Nanobody Recognition of Ferrous Iron Transport Protein A

The target is ferrous iron transport protein A, a small protein associated with bacterial iron uptake.

Target sequence: MLKEVTTHTTRIRAISQLHRGDEIEARLSVGPAYDDVVIRRGQVQETAPGIGVVWIMDHASGMRKAINTDECSVWRVA

The site combines strands bearing Leu28, Val37, Ile39, Arg40 and Ala66 with loops bearing Val30, Tyr34 and Glu71. The binder is a nanobody of 119 residues, numbered sequentially rather than by an antibody scheme.

Starting design: QVQLQESGGGLVQAGGSLRLSCAASGITLSNNIVAWYRQTPGKQRERIAIILPDGTTYYVDSVKGRFTISRDDAKNTMYLQMNSLIPEDTAVYYCNLIDINSPDLRWFWGRGTQVTVSS

Folding the sequences together gives this model.
Amino acid sequence: MLKEVTTHTTRIRAISQLHRGDEIEARLSVGPAYDDVVIRRGQVQETAPGIGVVWIMDHASGMRKAINTDECSVWRVA
Amino acid sequence: QVQLQESGGGLVQAGGSLRLSCAASGITLSNNIVAWYRQTPGKQRERIAIILPDGTTYYVDSVKGRFTISRDDAKNTMYLQMNSLIPEDTAVYYCNLIDINSPDLRWFWGRGTQVTVSS
Repeated sequence: MLKEVTTHTTRIRAISQLHRGDEIEARLSVGPAYDDVVIRRGQVQETAPGIGVVWIMDHASGMRKAINTDECSVWRVA
Repeated sequence: QVQLQESGGGLVQAGGSLRLSCAASGITLSNNIVAWYRQTPGKQRERIAIILPDGTTYYVDSVKGRFTISRDDAKNTMYLQMNSLIPEDTAVYYCNLIDINSPDLRWFWGRGTQVTVSS
């Protein structure tokens, strides 16, 4: 699942900005001189803003997966 | 039960070398993101080296050229080869794994191993 970042994306800093059906990717920073690494990509199914979690339908596996926004950055695909 | 166990830390003279190991059980390293962190008292833990499932590696500038992260898939063990050590490398070194293969994006940590570099 380690892939190049998608172009035309917007950083999401608050889970309240996400809606069911949004296409997102979770990115891990690997250093200031390098592009981020995409670790999960999928369509938003559910959010829990109070605990900082988003559940997606993961495109790579076809399975429901969690993204903890405290552990990576979240970007919405345009 | 996922467990990460560091070994190979100790006291070493400046200019010397040391090889840290991180043996994993309950999870496969090669399918996941694995990294070495270090922490000195009073400072935040910093990631100094990372290896991705495809073998791509990244390093912070302060260790680039001196440290090498590697992985032995047959032994399910990650390594940090530390050359040209300086007193500023003194820290507790932690093994880290990000489980990108489970439904939860879970982070696992070892207990740490002390490295002390004397002048």

All structures are computed, and each effect on binding is a prediction drawn from the modelled interface, not a measurement. Every variant is built on the current lead and compared with it, and swaps always refer to nanobody residues.

The first variant, Asp104→Phe in CDR3, increases predicted affinity. The aspartate only grazes target Arg40 and Ala66, whereas the phenylalanine packs against target Trp55 and Ala66. An aromatic ring probably suits this nonpolar patch better than a carboxylate, which is costly to strip of water. The variant becomes the current lead.

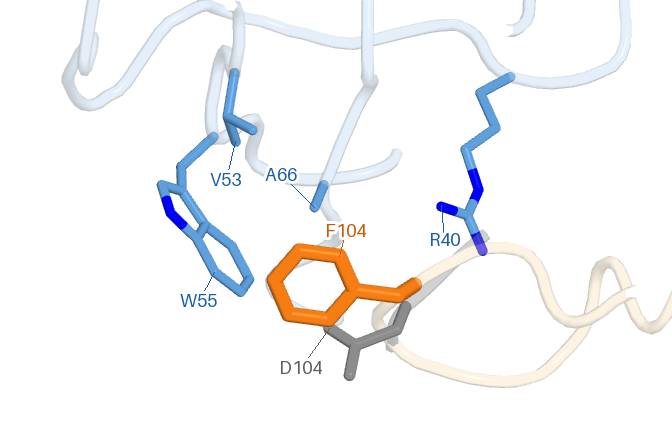
Asp104→Phe near target Arg40, Val53, Trp55 and Ala66, with the old side chain gray, the new one orange and target residues blue. Dashes in these pictures mark polar contacts in a single prediction; the text follows the consensus of the predictions, so the two can differ.

With Pro103→Val next door, predicted affinity increases again. Valine keeps the proline's backbone hydrogen bonds to target Arg40 and Ala66 and adds packing on Trp55. That extra nonpolar contact appears to outweigh the nanobody's loss of packing on target Leu2, and the swap is kept.

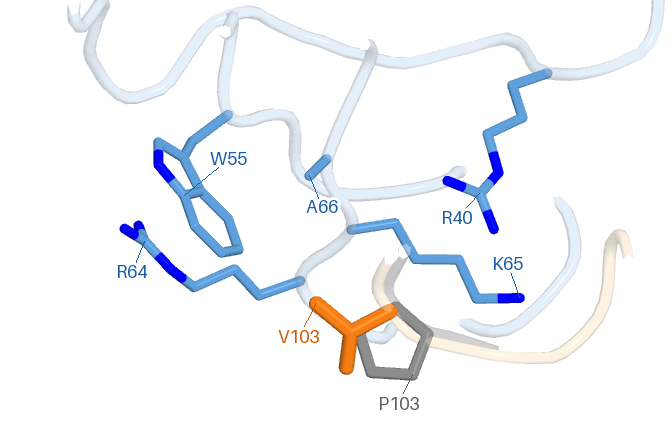
Pro103→Val with target Arg40, Trp55, Arg64, Lys65 and Ala66.

Pairing Tyr59→Ser in CDR2 with Leu105→Gln in CDR3 decreases predicted affinity sharply. Position 59 merely brushes target Tyr34 with either residue. Leu105, however, packs on target Ile39, and the polar glutamine makes only glancing contacts. Lost hydrophobic packing is a plausible cause, though the swaps are not tested separately.

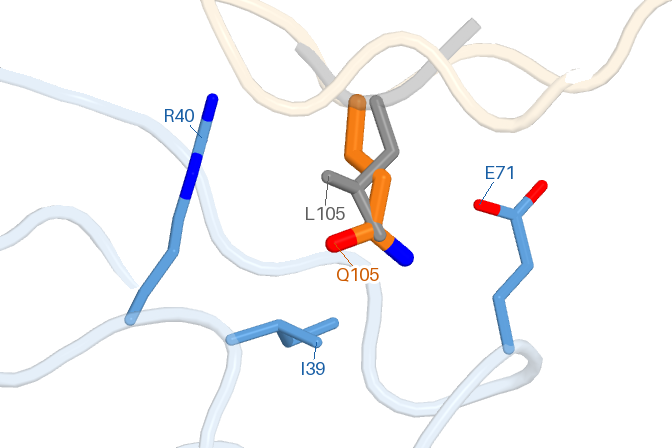
Leu105→Gln with target Ile39, Arg40 and Glu71.

Ile33→Val in CDR1, Tyr59→Arg and Leu105→Asp together bring a large decrease in predicted affinity. The variant has no reliable modelled pose, so its contacts cannot be read. Aspartate would put a charge where leucine meets target Ile39, but any of the three swaps could contribute.

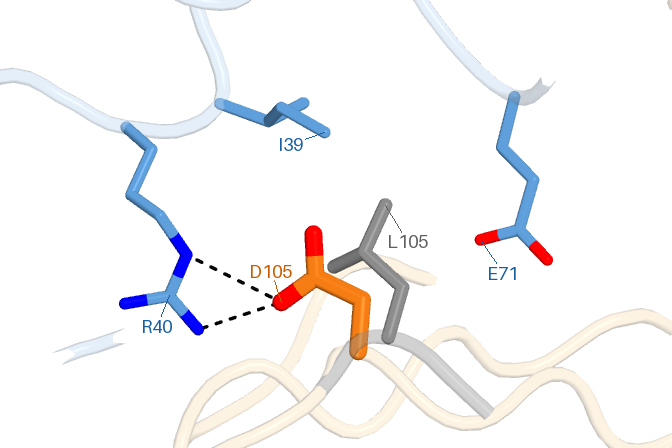
Leu105→Asp with target Ile39, Arg40 and Glu71.

Asn101→Glu in CDR3 leaves predicted affinity essentially unchanged. The asparagine lies at the fringe of target Arg40 and Lys65, and the glutamate gains a backbone hydrogen bond to Lys65. No salt bridge appears despite these positive neighbors, and the current lead stays.

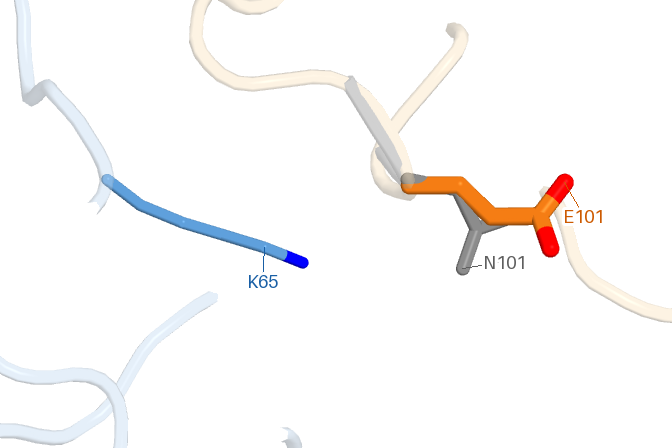
Asn101→Glu with target Lys65.

Under Ile33→Lys, Leu52→Glu and Phe104→Leu, predicted affinity decreases steeply, and the binder cannot be placed with confidence. In the current lead, Ile33 lies near target Leu28 and Ile39, Leu52 of CDR2 packs on target Lys3 and Val37, and Phe104 rests on Trp55. Adding charges beside largely nonpolar surface and removing the ring may each be costly.

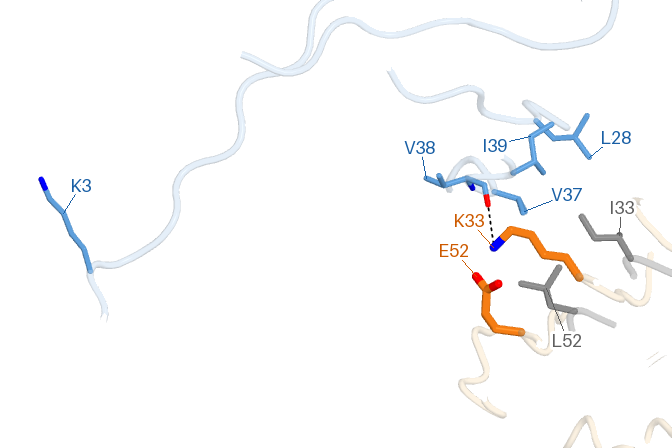
Ile33→Lys and Leu52→Glu with target Lys3, Leu28, Val37, Val38 and Ile39.

Leu105→Tyr, made alone, greatly decreases predicted affinity. The tyrosine still packs on target Ile39 and also meets Arg40, while other nanobody residues regain target Leu2. These contacts do not explain the loss, though a rigid, bulky ring may fit less well than a branched aliphatic chain.

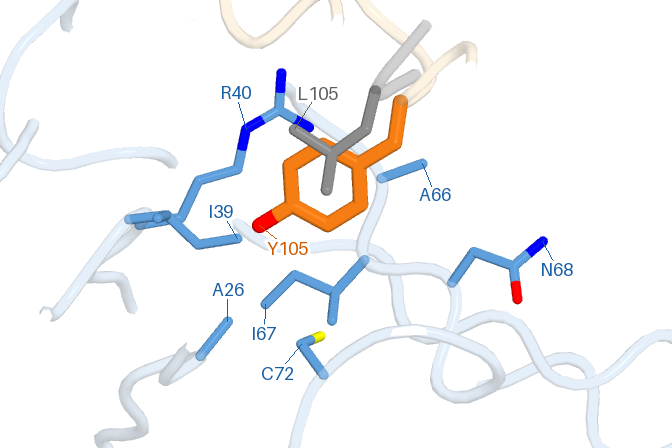
Leu105→Tyr with target Ala26, Ile39, Arg40, Ala66, Ile67, Asn68 and Cys72.

The combination of Ile33→Val, Asp54→Thr and Leu105→His also produces a large decrease in predicted affinity, with no dependable pose. Threonine cannot keep the salt bridge from Asp54 in CDR2 to target Lys3, and histidine offers a polar ring in place of leucine's packing on Ile39. The individual costs remain unknown.

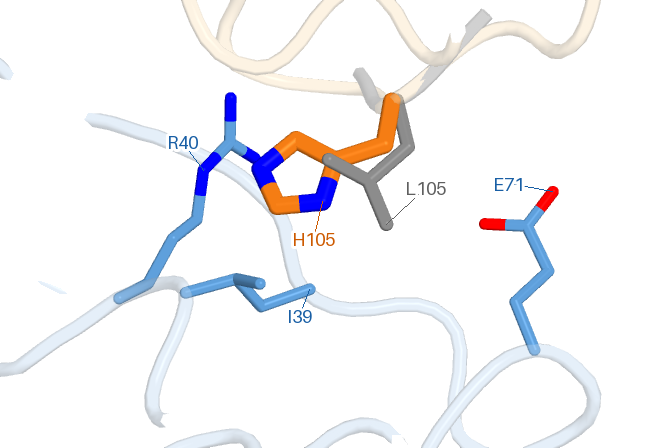
Leu105→His with target Ile39, Arg40 and Glu71, the variant laid onto the earlier design's pose.

When Tyr59→Arg joins Ile100→Thr and Ser102→Leu in CDR3, predicted affinity increases. Arg59 gains a backbone hydrogen bond to target Tyr34, as the nanobody's Lys64 loses its bond to that residue. Positions 100 and 102 keep their backbone bonds to target Arg40, Thr100 adds one to Lys65, and framework Val60 now packs on target Val30. The new hydrogen bonds involve backbone, so the swaps may act by settling the loops. No single swap can take the credit, and all three enter the current lead.

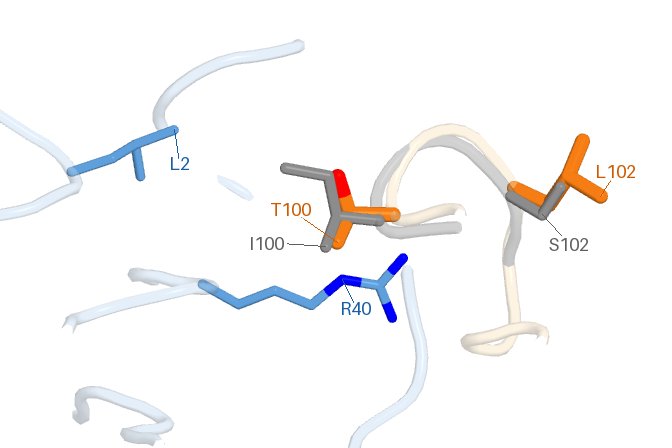
Ile100→Thr and Ser102→Leu with target Leu2 and Arg40.

After Arg59→Lys, predicted affinity is about the same. Lysine keeps the positive charge but loses the backbone bond to target Tyr34 and only skims Val30, which suggests that this bond contributes little. Arginine stays.

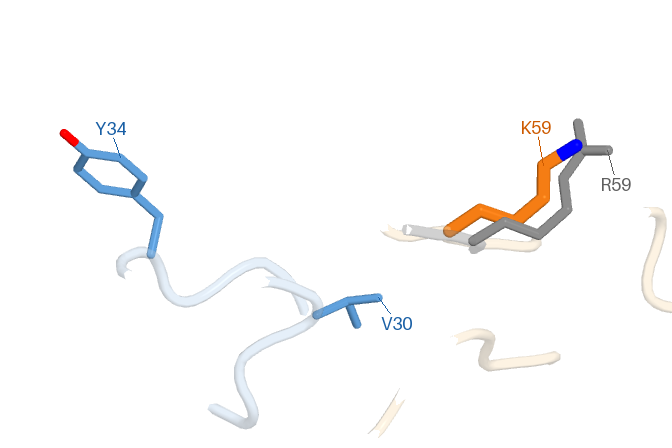
Arg59→Lys with target Val30 and Tyr34.

Ile33→Leu makes no appreciable difference to predicted affinity. Packing moves from target Ile39 to Leu28, and the nanobody's Thr56 loses a hydrogen bond to target Lys3. One hydrophobic contact seems to substitute for another, and the swap is not adopted.

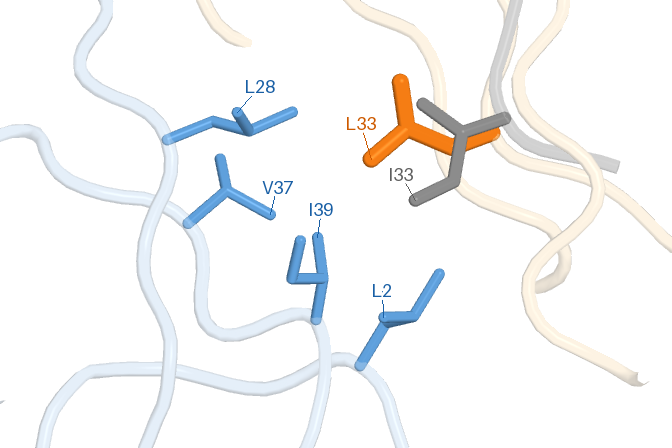
Ile33→Leu with target Leu2, Leu28, Val37 and Ile39.

A variant bearing Leu52→Phe, Thr100→Ser and Leu105→Pro shows a steep decrease in predicted affinity and yields no trustworthy pose. Proline restricts the backbone and lacks leucine's reach, so it may disturb CDR3 at target Ile39. The added bulk at 52 and the lost methyl group at 100 cannot be excluded as causes.

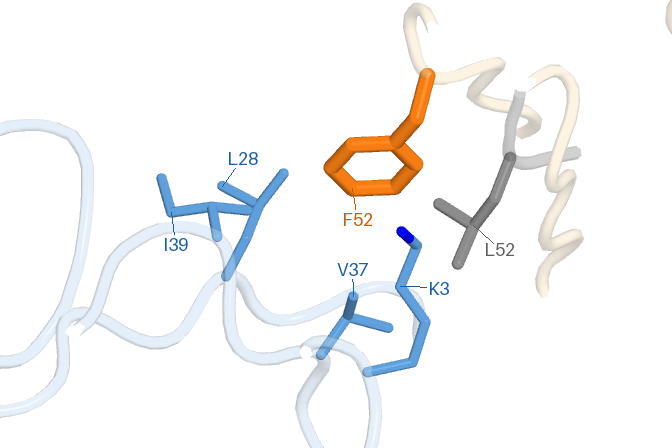
Leu52→Phe with target Lys3, Leu28, Val37 and Ile39.

With Leu105→Phe alone, predicted affinity decreases greatly. The ring keeps target Ile39 and adds Leu28, Glu71 and Cys72, but the pose shifts. Framework Arg47 loses its hydrogen bond to the backbone of target Ser29, and CDR2 loses contacts with target Lys3. Since phenylalanine fares poorly as tyrosine does, size or shape is a likelier problem than the hydroxyl.

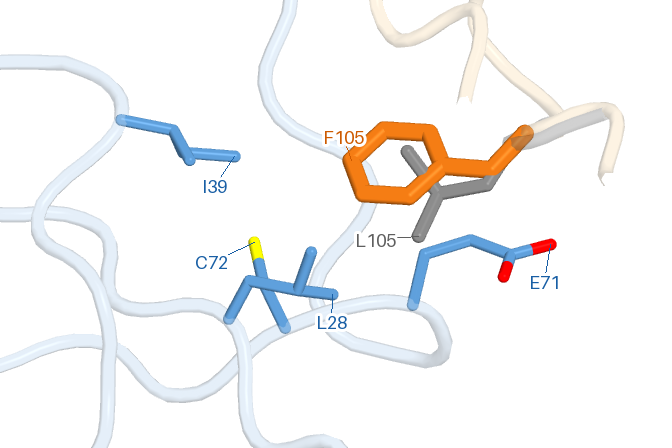
Leu105→Phe with target Leu28, Ile39, Glu71 and Cys72, the old binder laid onto the new pose.

Combining Ile50→Val, Asn101→Gln and Trp107→Tyr decreases predicted affinity by a wide margin. Position 50 still packs on target Val30, and 101 remains marginal beside Lys65. Trp107 of CDR3 packs on target Glu71, which the smaller tyrosine hardly reaches, and packing on target Leu28, Ile39 and Lys3 is lost elsewhere. Losing the indole is a likely but unproven cause.

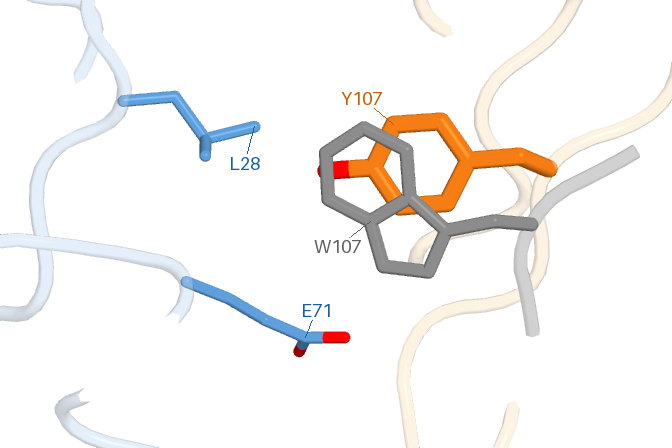
Trp107→Tyr with target Leu28 and Glu71.

For Leu52→Phe with Phe104→Leu, predicted affinity again decreases sharply. Phe52 keeps target Lys3 and Val37 and adds Met1. Leu104 retains only Ala66 of the target patch that the ring covers, giving up Val53 and Trp55. This points toward a need for broad aromatic packing at 104, although Phe52 may share the cost.

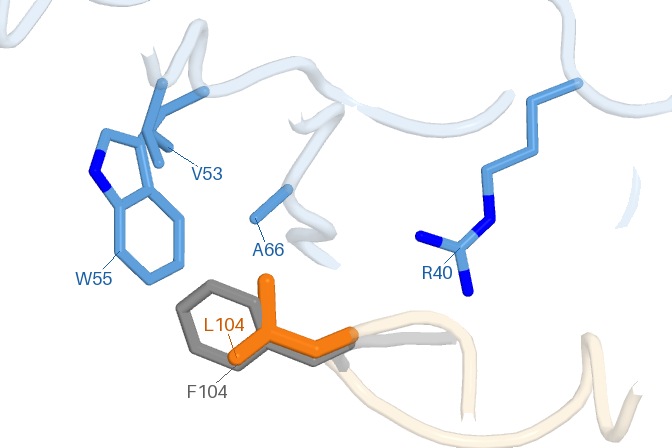
Phe104→Leu with target Arg40, Val53, Trp55 and Ala66.

Ile33→Tyr together with Arg106→Gln increases predicted affinity. Tyrosine keeps the packing on target Ile39, extends it to Val37 and hydrogen-bonds to the backbone of Val38. Nearby, the nanobody's Ile50 moves from target Val30 to Val37, and Tyr58 and Asp61 gain packing on target Asp36 and Tyr34 respectively, while Leu52 and Thr56 lose Lys3. Position 106 has no stable target contact with either residue, so tyrosine is the likelier source of the gain, though it is not isolated. Both swaps are kept.

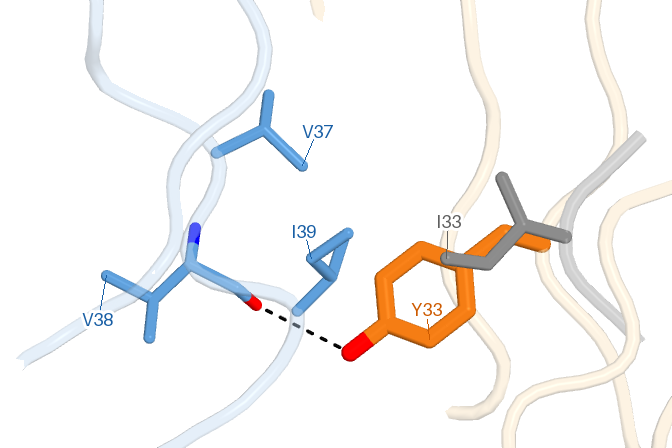
Ile33→Tyr with target Val37, Val38 and Ile39.

This variant is the best design overall, with a confidently modelled interface and a large increase in predicted affinity over the start. It carries Ile33→Tyr, Tyr59→Arg, Ile100→Thr, Ser102→Leu, Pro103→Val, Asp104→Phe and Arg106→Gln.

Final design: QVQLQESGGGLVQAGGSLRLSCAASGITLSNNYVAWYRQTPGKQRERIAIILPDGTTYRVDSVKGRFTISRDDAKNTMYLQMNSLIPEDTAVYYCNLIDTNLVFLQWFWGRGTQVTVSS

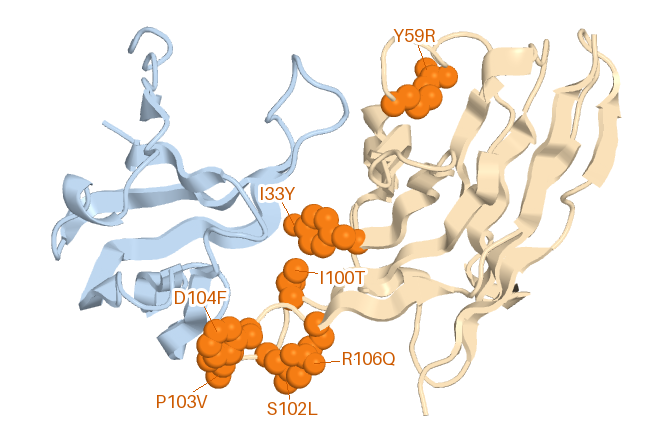
The final complex, with the target pale blue, the binder pale orange and side chains that differ from the start as orange spheres.

The predictions favor a CDR3 that hydrogen-bonds through its backbone to target Arg40, Lys65 and Ala66 while presenting well-fitted nonpolar side chains. Valine at 103 and phenylalanine at 104 cover target Trp55, with the ring also reaching Val53. Leucine at 105 fits against target Ile39, and tryptophan at 107 packs on and hydrogen-bonds to Glu71.

Outside CDR3, the favored design uses tyrosine at 33 for both packing and a hydrogen bond along the target's Val37 to Ile39 strand. Nonpolar residues at 50 and 52 meet Val37, while the nanobody's Arg47, Tyr58, Val60 and Asp61 hold the target stretch from Leu28 to Asp36. Positions 59 and 101 show some latitude.

The clearest thing to avoid is replacing Leu105, since every variant that does so has far lower predicted affinity, including those with only an aromatic swap there. Smaller side chains at 104 or 107 and charges at 33 or 52 also look unfavorable, though that evidence comes only from combined swaps.